The target is a DUF982 domain-containing protein from the Rhizobium/Agrobacterium group.

Target sequence: MIRDAVVRVSADLNWNEPVSAVSRGLVLVTINGPAEAFDFLSNEWPARQGLIFEDARKAAMDALQGASRPADARSAFITACEDAGCLVRQIASR

Starting nanobody binder, numbered sequentially along the chain: QVQLQESGGGLVQAGGSLRLSCAASGRTSSLDIYAWFRQTPGKEREFVAAIDLDDGSTLYADSVKGRLTISRGNAKNTVSLQMNVLKPDDTAVYYCAAGKAGHTIRFGYWGQGTQVTVSS

Co-folded model of the target and the binder:
């Protein structure tokens, strides 16, 4: 069941490019990986919890459990945020 | 205490442009992030754009699709929202908000809002 002797912590699963979103409380949140995505979906979600939401929450949990890639969780999270209208686009400073 | 005052709202025809301003007064030295939100009756307030006045970086709601531009204003502690190619769906009360930069940004100060109405 355990894949090797090295147990990865949630920060090791973080995405190279974070995702920004707006919570129900109108807070701008930077989400760095599957753990933070799971927390945001579970506790801060600003919209109805439909099938796209449930798929994103499962993908985040699967990544935390080693059942899927962190990148798959990122893609599912972005799709859920787009559907819910809470996705924020970052533009680099000049 | 910080006070935020919006200006520049009004009635404009679809396809037109409008420039909103927000001026901050009072103890502004701890505020780094200024933002615009908007709200239509019966709906929740939605994020539009934010700017960090220290480094000039900007954030935009995915839904505004490059038609709205946040920038520093002409005066100290002022931000602007340039709105181009306006659509009836842009009709809302636009609120200025301010907060401290960080991993999470909570907006502790809000203006009273300015009405923008876009007619077809």
């Amino acid at each position: 069941m355990i894949r090797d002797a090295v147990v990865r912590v949630s920060a090791d699963l973080n995405w190279n490019e974070p995702v920004s979103a707006v919570s129900r409380g109108l807070v701008l949140v930077t989400i760095n990986g599957p753990a933070e995505a799971f927390d945001f979906l579970s506790n801060e979600w600003p919209a109805r919890q439909g099938l796209i939401f449930e798929d994103a929450r499962k993908a985040a949990m699967d990544a935390l459990q080693g059942a899927s890639r962190p990148a798959d969780a990122r893609s599912a999270f972005i799709t859920a945020c787009e559907d819910a209208g809470c996705l924020v686009r970052q533009i680099a400073s000049r | 205490q910080v006070q935020l005052q919006e200006s520049g709202g009004g009635l404009v025809q679809a396809g037109g442009s409008l420039r909103l301003s927000c001026a901050a007064s009072g103890r502004t030295s701890s505020l780094d992030i200024y933002a615009w939100f908007r709200q239509t009756p019966g709906k929740e307030r939605e994020f539009v754009a934010a700017i960090d006045l220290d480094d000039g970086s900007t954030l935009y709601a995915d839904s505004v699709k490059g038609r709205l531009t946040i920038s520093r204003g002409n005066a100290k502690n002022t931000v602007s929202l340039q709105m181009n190619v306006l659509k009836p769906d842009d009709t809302a009360v636009y609120y200025c908000a301010a907060g401290k930069a960080g991993h999470t940004i909570r907006f502790g100060y809000w203006g009273q809002g300015t009405q923008v109405t876009v007619s077809s």

Every structure and binding change here is a computer prediction, not an experimental observation.

Does the binder with D55T, S57L and F107Y outperform the starting sequence? In CDR2, Asp55 has no steady contact and Ser57 grazes target Ser93, while Phe107 in CDR3 brushes target Leu26 and Leu28.

No, it is predicted to underperform badly. It cannot be placed reliably on the target, so no contact explains the loss.

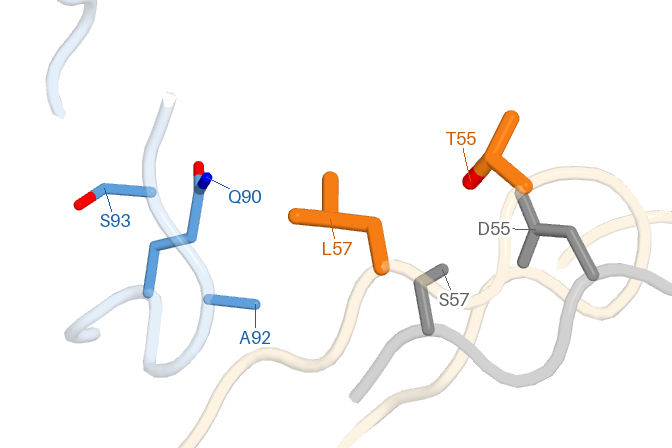
S57L and D55T with target Gln90, Ala92 and Ser93, showing old side chains in gray, new ones in orange and target residues in blue. The close-ups each come from a single predicted structure, whose polar contacts are dashed; the discussion ignores those that don't recur across predictions.

Do R106Y and F107Y make the association less stable? Both sit in CDR3, where Arg106 rests against target Val27 and Phe107 skims target Leu26 and Leu28.

Yes, the modelled association is far less stable, with no clear binding geometry. F107Y appears in both losses, but never alone.

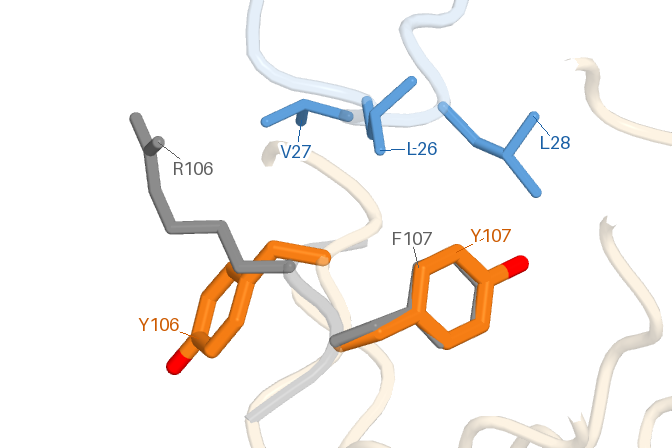
R106Y and F107Y, overlaid on the parent's pose, with target Leu26, Val27 and Leu28.

Do T58V and R106F weaken binding? Thr58 in CDR2 lightly touches target Gln90 and Ile91, and Arg106 lies against target Val27.

Yes, predicted binding drops sharply, and the binder's position becomes uncertain. Position 106 may dislike aromatic rings, though each has arrived with another mutation.

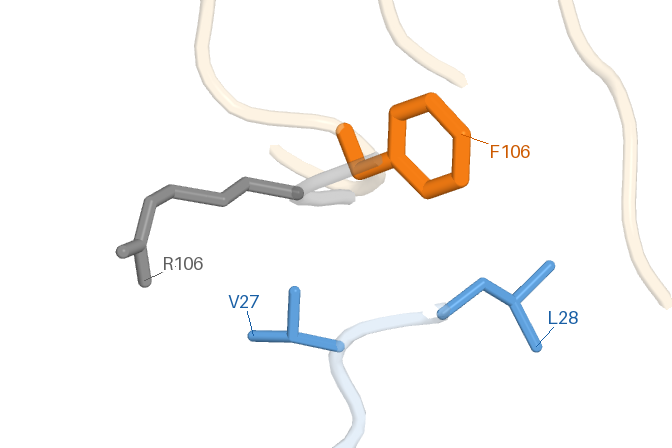
R106F, overlaid on the parent's pose, with target Val27 and Leu28.

If we swap in G56H, S57W and L59T, does the binder hold on any differently? In CDR2, Gly56 and Ser57 just reach target Ser93, while Leu59 nestles among target Leu28, Val88 and Gln90.

Yes, its computed hold loosens. The new contacts are uncertain, but the smaller, polar threonine may cover that largely hydrophobic patch less well.

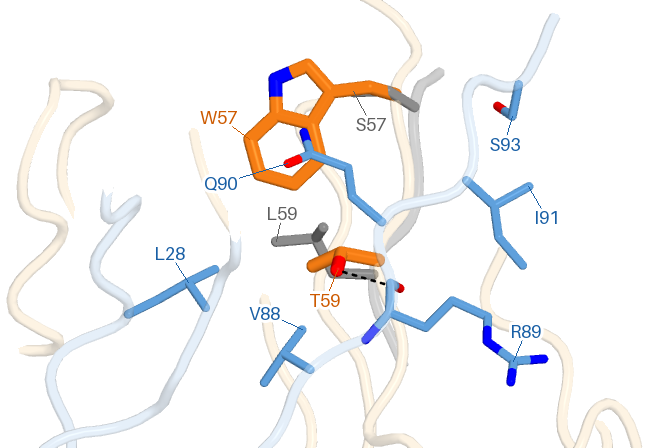
L59T and S57W with target Leu28, Val88, Gln90 and Ser93.

Would T58I, L59F and F107L make a stronger or weaker binder? Leu59 meets target Leu28, Val88 and Gln90, whereas Thr58 and Phe107 make only glancing contact.

Weaker, by prediction. No dependable complex emerges to show why, but choosing hydrophobic replacements is evidently not enough.

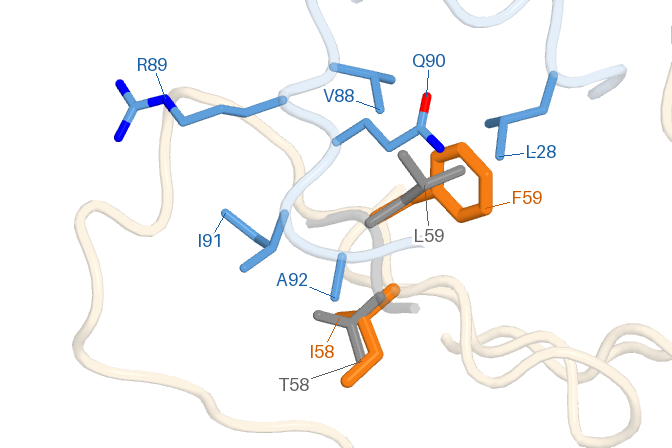
L59F and T58I with target Leu28, Val88, Gln90 and Ile91.

Is a variant with D55H, S57L and F107L worth synthesizing for tighter binding? Asp55 has no regular partner, Ser57 brushes target Ser93, and Phe107 grazes target Leu26 and Leu28.

No, it is expected to bind far worse, and its placement is unresolved. Every round that replaces Phe107 has lost ground, although none isolates it.

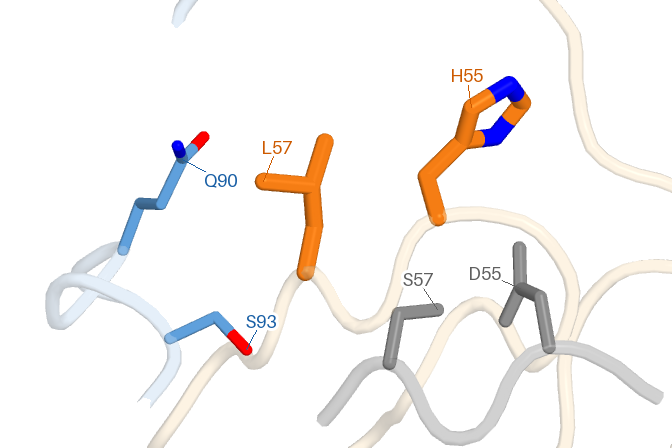
S57L and D55H with target Gln90 and Ser93.

Does the G56T, S57H and H103Y variant outperform the parent sequence? Gly56 and Ser57 skim target Ser93, while His103 in CDR3 leans on target Thr30 and hydrogen-bonds to its backbone.

No, it is predicted to underperform. Thr56 has no steady contact, His57 gains a hydrogen bond to target Gln90, and Tyr103 keeps only the bond between backbones. The reduced contact with target Thr30 may outweigh the gain.

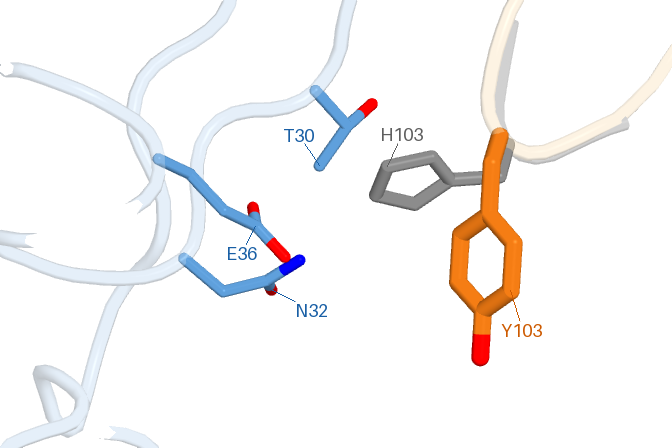
H103Y with target Thr30, Asn32 and Glu36.

Do I33P and S57K destabilize the association? Ile33 in CDR1 makes no lasting target contact, and Ser57 hardly reaches target Ser93.

Yes, computed stability falls steeply, leaving no trustworthy contacts to inspect. Proline restricts the backbone and removes a hydrogen-bond donor, so it could disturb the binder's own fold.

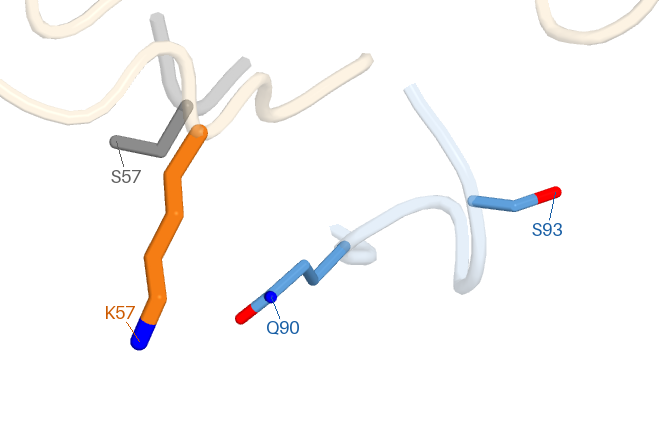
S57K with target Gln90 and Ser93.

Do L59D and R106Q weaken binding? Leu59 sits against target Leu28, Val88 and Gln90, and Arg106 against target Val27.

Yes, greatly, according to the prediction, and the variant has no settled position. Burying aspartate's charge beside hydrophobic side chains is a plausible cost, though R106Q may contribute.

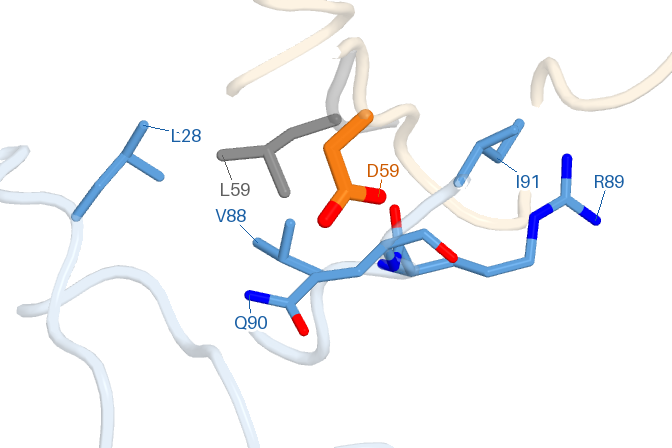
L59D, overlaid on the parent's pose, with target Leu28, Val88 and Gln90.

If we swap in G56P, T104N and I105V, does the binder's hold change? Gly56 grazes target Ser93. In CDR3, Thr104 touches target Val27, and Ile105 meets target Leu28 through packing and a backbone hydrogen bond.

Yes, it is predicted to hold on better, and this becomes the parent sequence. The Pro56 backbone hydrogen-bonds to target Ser93, Asn104 reaches target Val29 as well as Val27, and Val105 preserves the contacts of isoleucine. Framework Lys65 also meets target Ile91. The broader contact may help, but no single mutation can take the credit.

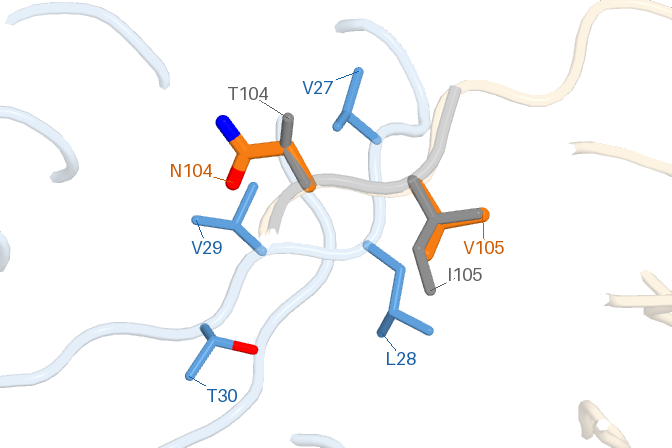
I105V and T104N with target Val27, Leu28, Val29 and Thr30.

With S57I and N104R, would you call the binder stronger or weaker? Ser57 now brushes target Gln90 and Ser93, and Asn104 lies across target Val27 and Val29.

Stronger, as modelled, and both mutations carry forward. Ile57 packs against target Gln90, and binder Phe107 against target Leu28. Arg104 keeps both valine contacts and adds a salt bridge to target Glu44. Arginine probably suits this spot because its long stem covers the valines while its charged tip reaches the acid.

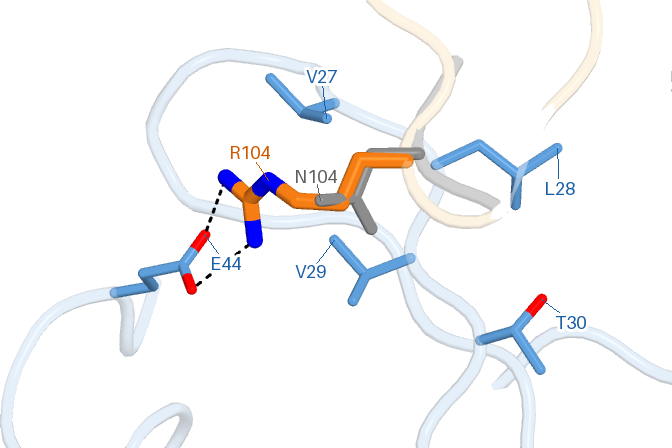
N104R with target Val27, Val29 and Glu44.

Are A50Y and I57Y worth making if the goal is tighter binding? In CDR2, Ala50 has no steady target contact, while Ile57 rests on target Gln90.

No, predicted binding is far worse. Tyr50 touches target Leu28 and Tyr57 both touches and hydrogen-bonds to target Gln90, but binder Thr58 loses its backbone bond to target Ile91. The bulky rings may push the two backbones apart.

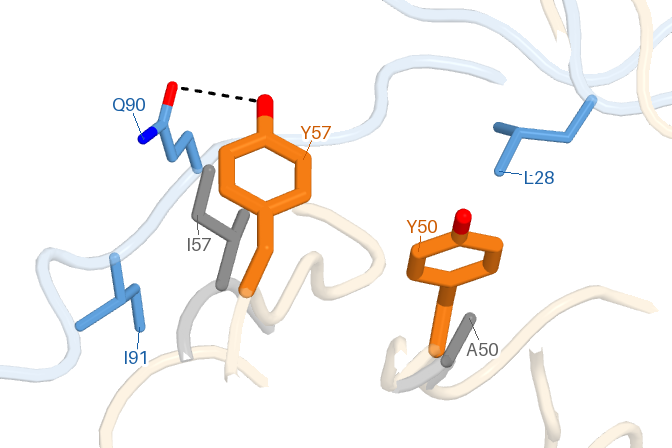
I57Y and A50Y with target Leu28, Gln90 and Ile91.

Does the D52N and H103K variant outperform the parent sequence? Asp52 in CDR2 lacks a steady target partner, and His103 packs and hydrogen-bonds with target Thr30.

Yes, it is computed to outperform, and it becomes the new parent sequence. Lys103 retains the hydrogen bonds and forms a salt bridge with target Glu36, although packing on target Thr30 fades, as does that of binder Phe107 on target Leu28. Asn52 gains no contact, so the bridge is the likelier cause, but removing a negative charge may also help.

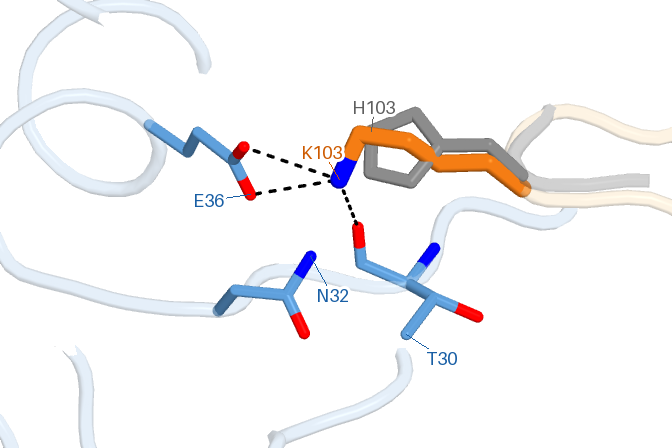
H103K with target Thr30, Asn32 and Glu36.

Do L31V and K100R make the association less stable? Neither Leu31 in CDR1 nor Lys100 in CDR3 touches the target consistently.

No, predicted stability is about the same, and the parent sequence stays. These conservative replacements make no steady contact either, which probably explains the result.

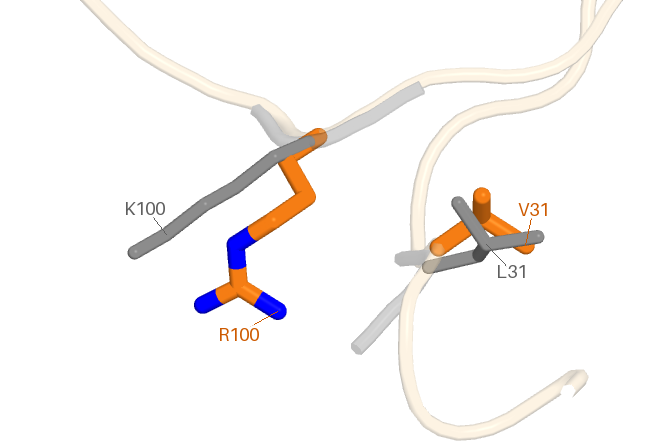
L31V and K100R, with no target residue near enough to draw.

Do the reversions P56G, R104T and V105I weaken binding? Pro56 and Val105 pack and pair backbones with target Ser93 and Leu28 respectively, while Arg104 spans target Val27, Val29 and Glu44.

Yes, modelled binding weakens. Ile105 keeps its contacts, and binder Phe47 and Phe107 settle onto target Leu28, but Gly56 and Thr104 only graze the target. The missing salt bridge and valine packing are plausible causes.

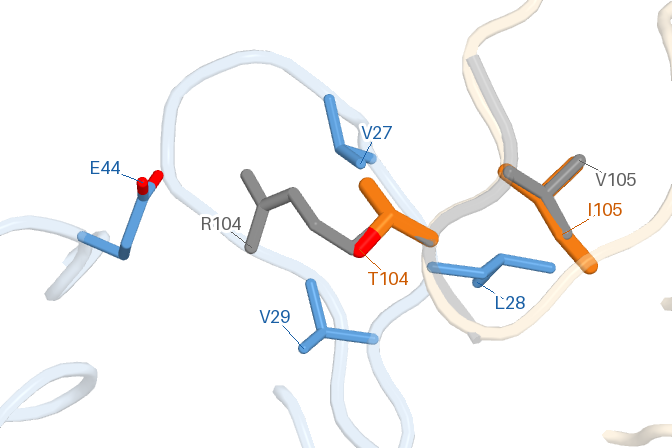
R104T and V105I with target Val27, Leu28, Val29 and Glu44.

If we swap in T58W and L59Q, does the binder grip any differently? Thr58 hydrogen-bonds to the backbone of target Ile91, and Leu59 contacts target Leu28, Val88 and Gln90.

Not really; the predicted grip is similar, so neither mutation is kept. Trp58 preserves the bond between backbones and lies against target Ile91 and Ser93. Gln59 gives up target Leu28 but hydrogen-bonds to target Gln90, so gains and losses may cancel.

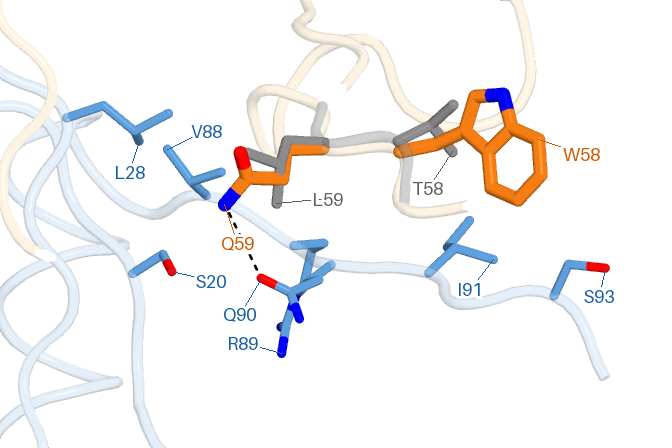
L59Q and T58W with target Leu28, Val88, Gln90, Ile91 and Ser93.

Would P56G, I57K and R104T give a stronger or weaker binder? Pro56 engages target Ser93, Ile57 meets target Gln90, and Arg104 reaches target Val27, Val29 and Glu44.

Weaker, the prediction says. Gly56 loses steady contact, Lys57 scarcely reaches target Gln90, and Thr104 retains only target Val29. Any of these losses could contribute.

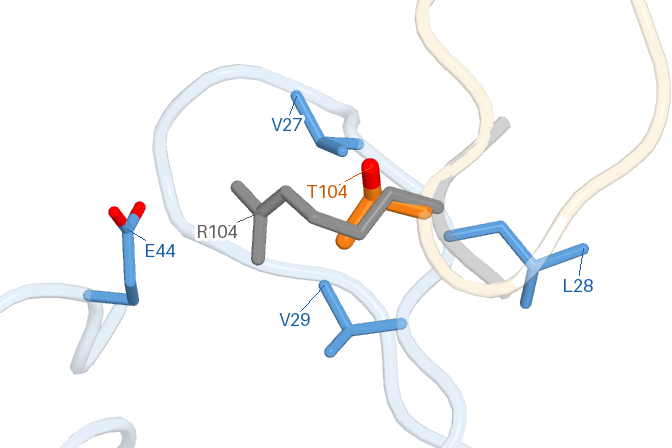
R104T with target Val27, Leu28, Val29 and Glu44.

Is a variant with just P56G and V105I worth synthesizing for tighter binding? Pro56 pairs with target Ser93, and Val105 with target Leu28.

Probably not; computed binding looks unchanged, and the parent sequence stays. Gly56 merely brushes target Ser93, Ile105 keeps its contacts, and binder Phe47 picks up target Leu28. The earlier, weaker triple reversion differs only by R104T, which singles out Arg104 as important.

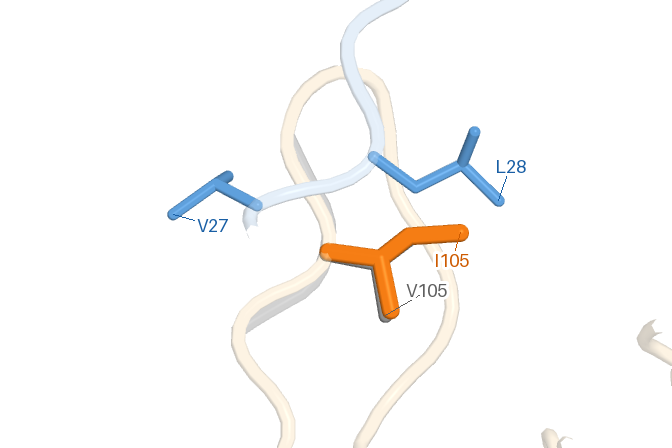
V105I with target Val27 and Leu28.

Does the T58H and R104S variant outperform the parent sequence? Thr58 bonds to target Ile91, while Arg104 covers target Val27 and Val29 and pairs with Glu44.

No, it is predicted to underperform. His58 keeps the bond between backbones and touches target Ser93, but Ser104 forms no salt bridge and only skims the valines. Like threonine, serine is probably too short here, and it lacks the charge.

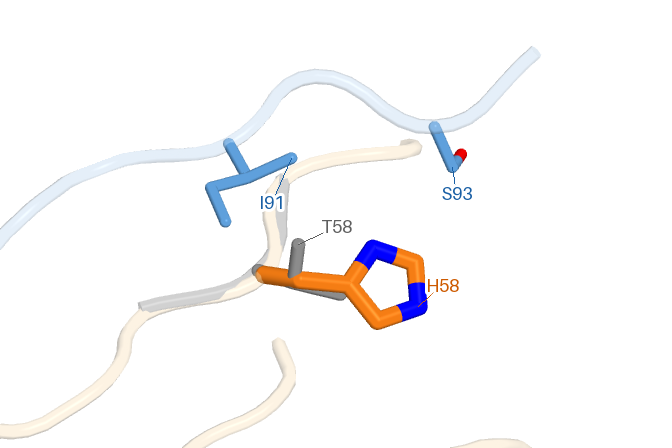
T58H with target Ile91 and Ser93.

Which design comes out best overall?

It carries D52N, G56P, S57I, H103K, T104R and I105V, and is predicted to bind far better than the start.

Its sequence is: QVQLQESGGGLVQAGGSLRLSCAASGRTSSLDIYAWFRQTPGKEREFVAAINLDDPITLYADSVKGRLTISRGNAKNTVSLQMNVLKPDDTAVYYCAAGKAGKRVRFGYWGQGTQVTVSS

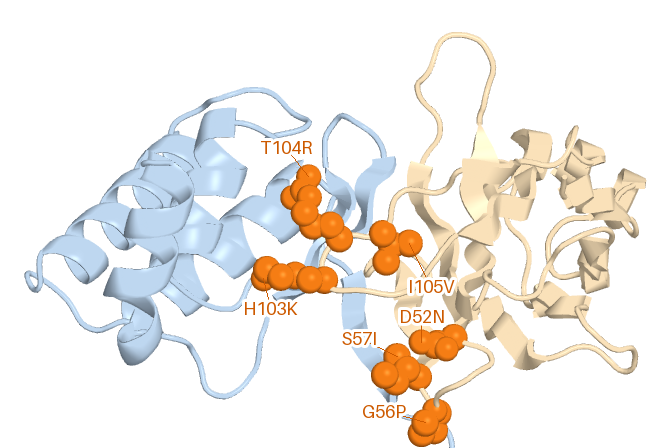
The whole final complex, with the target in pale blue, the binder in pale orange and side chains that differ from the start as orange spheres.

What does this target want from a binder?

The predictions favor backbone pairing along two target strands. Binder positions 103 and 105 pair with target Thr30 and Leu28, while positions 56, 58, 60 and 62 follow the target from Ser93 back to Leu87. The binder's framework adds hydrophobic cover, with Phe37 and Trp110 on target Leu26, and Phe47 on target Val22 and Val88.

They also favor long, positive side chains in CDR3: Arg104 for target Glu44, which has the firmest support, and Lys103 for target Glu36. Isoleucine suits binder position 57, and leucine suits 59, where glutamine is tolerated alongside Trp58. Valine or isoleucine serves at 105, and Pro56 appears dispensable.

The predictions argue against short side chains at binder position 104. Less certainly, because the mutations come in groups, they disfavor tyrosine at 103, aromatic bulk at 50 and 57, aspartate, threonine or phenylalanine at 59, proline at 33, and replacing Arg106 or Phe107.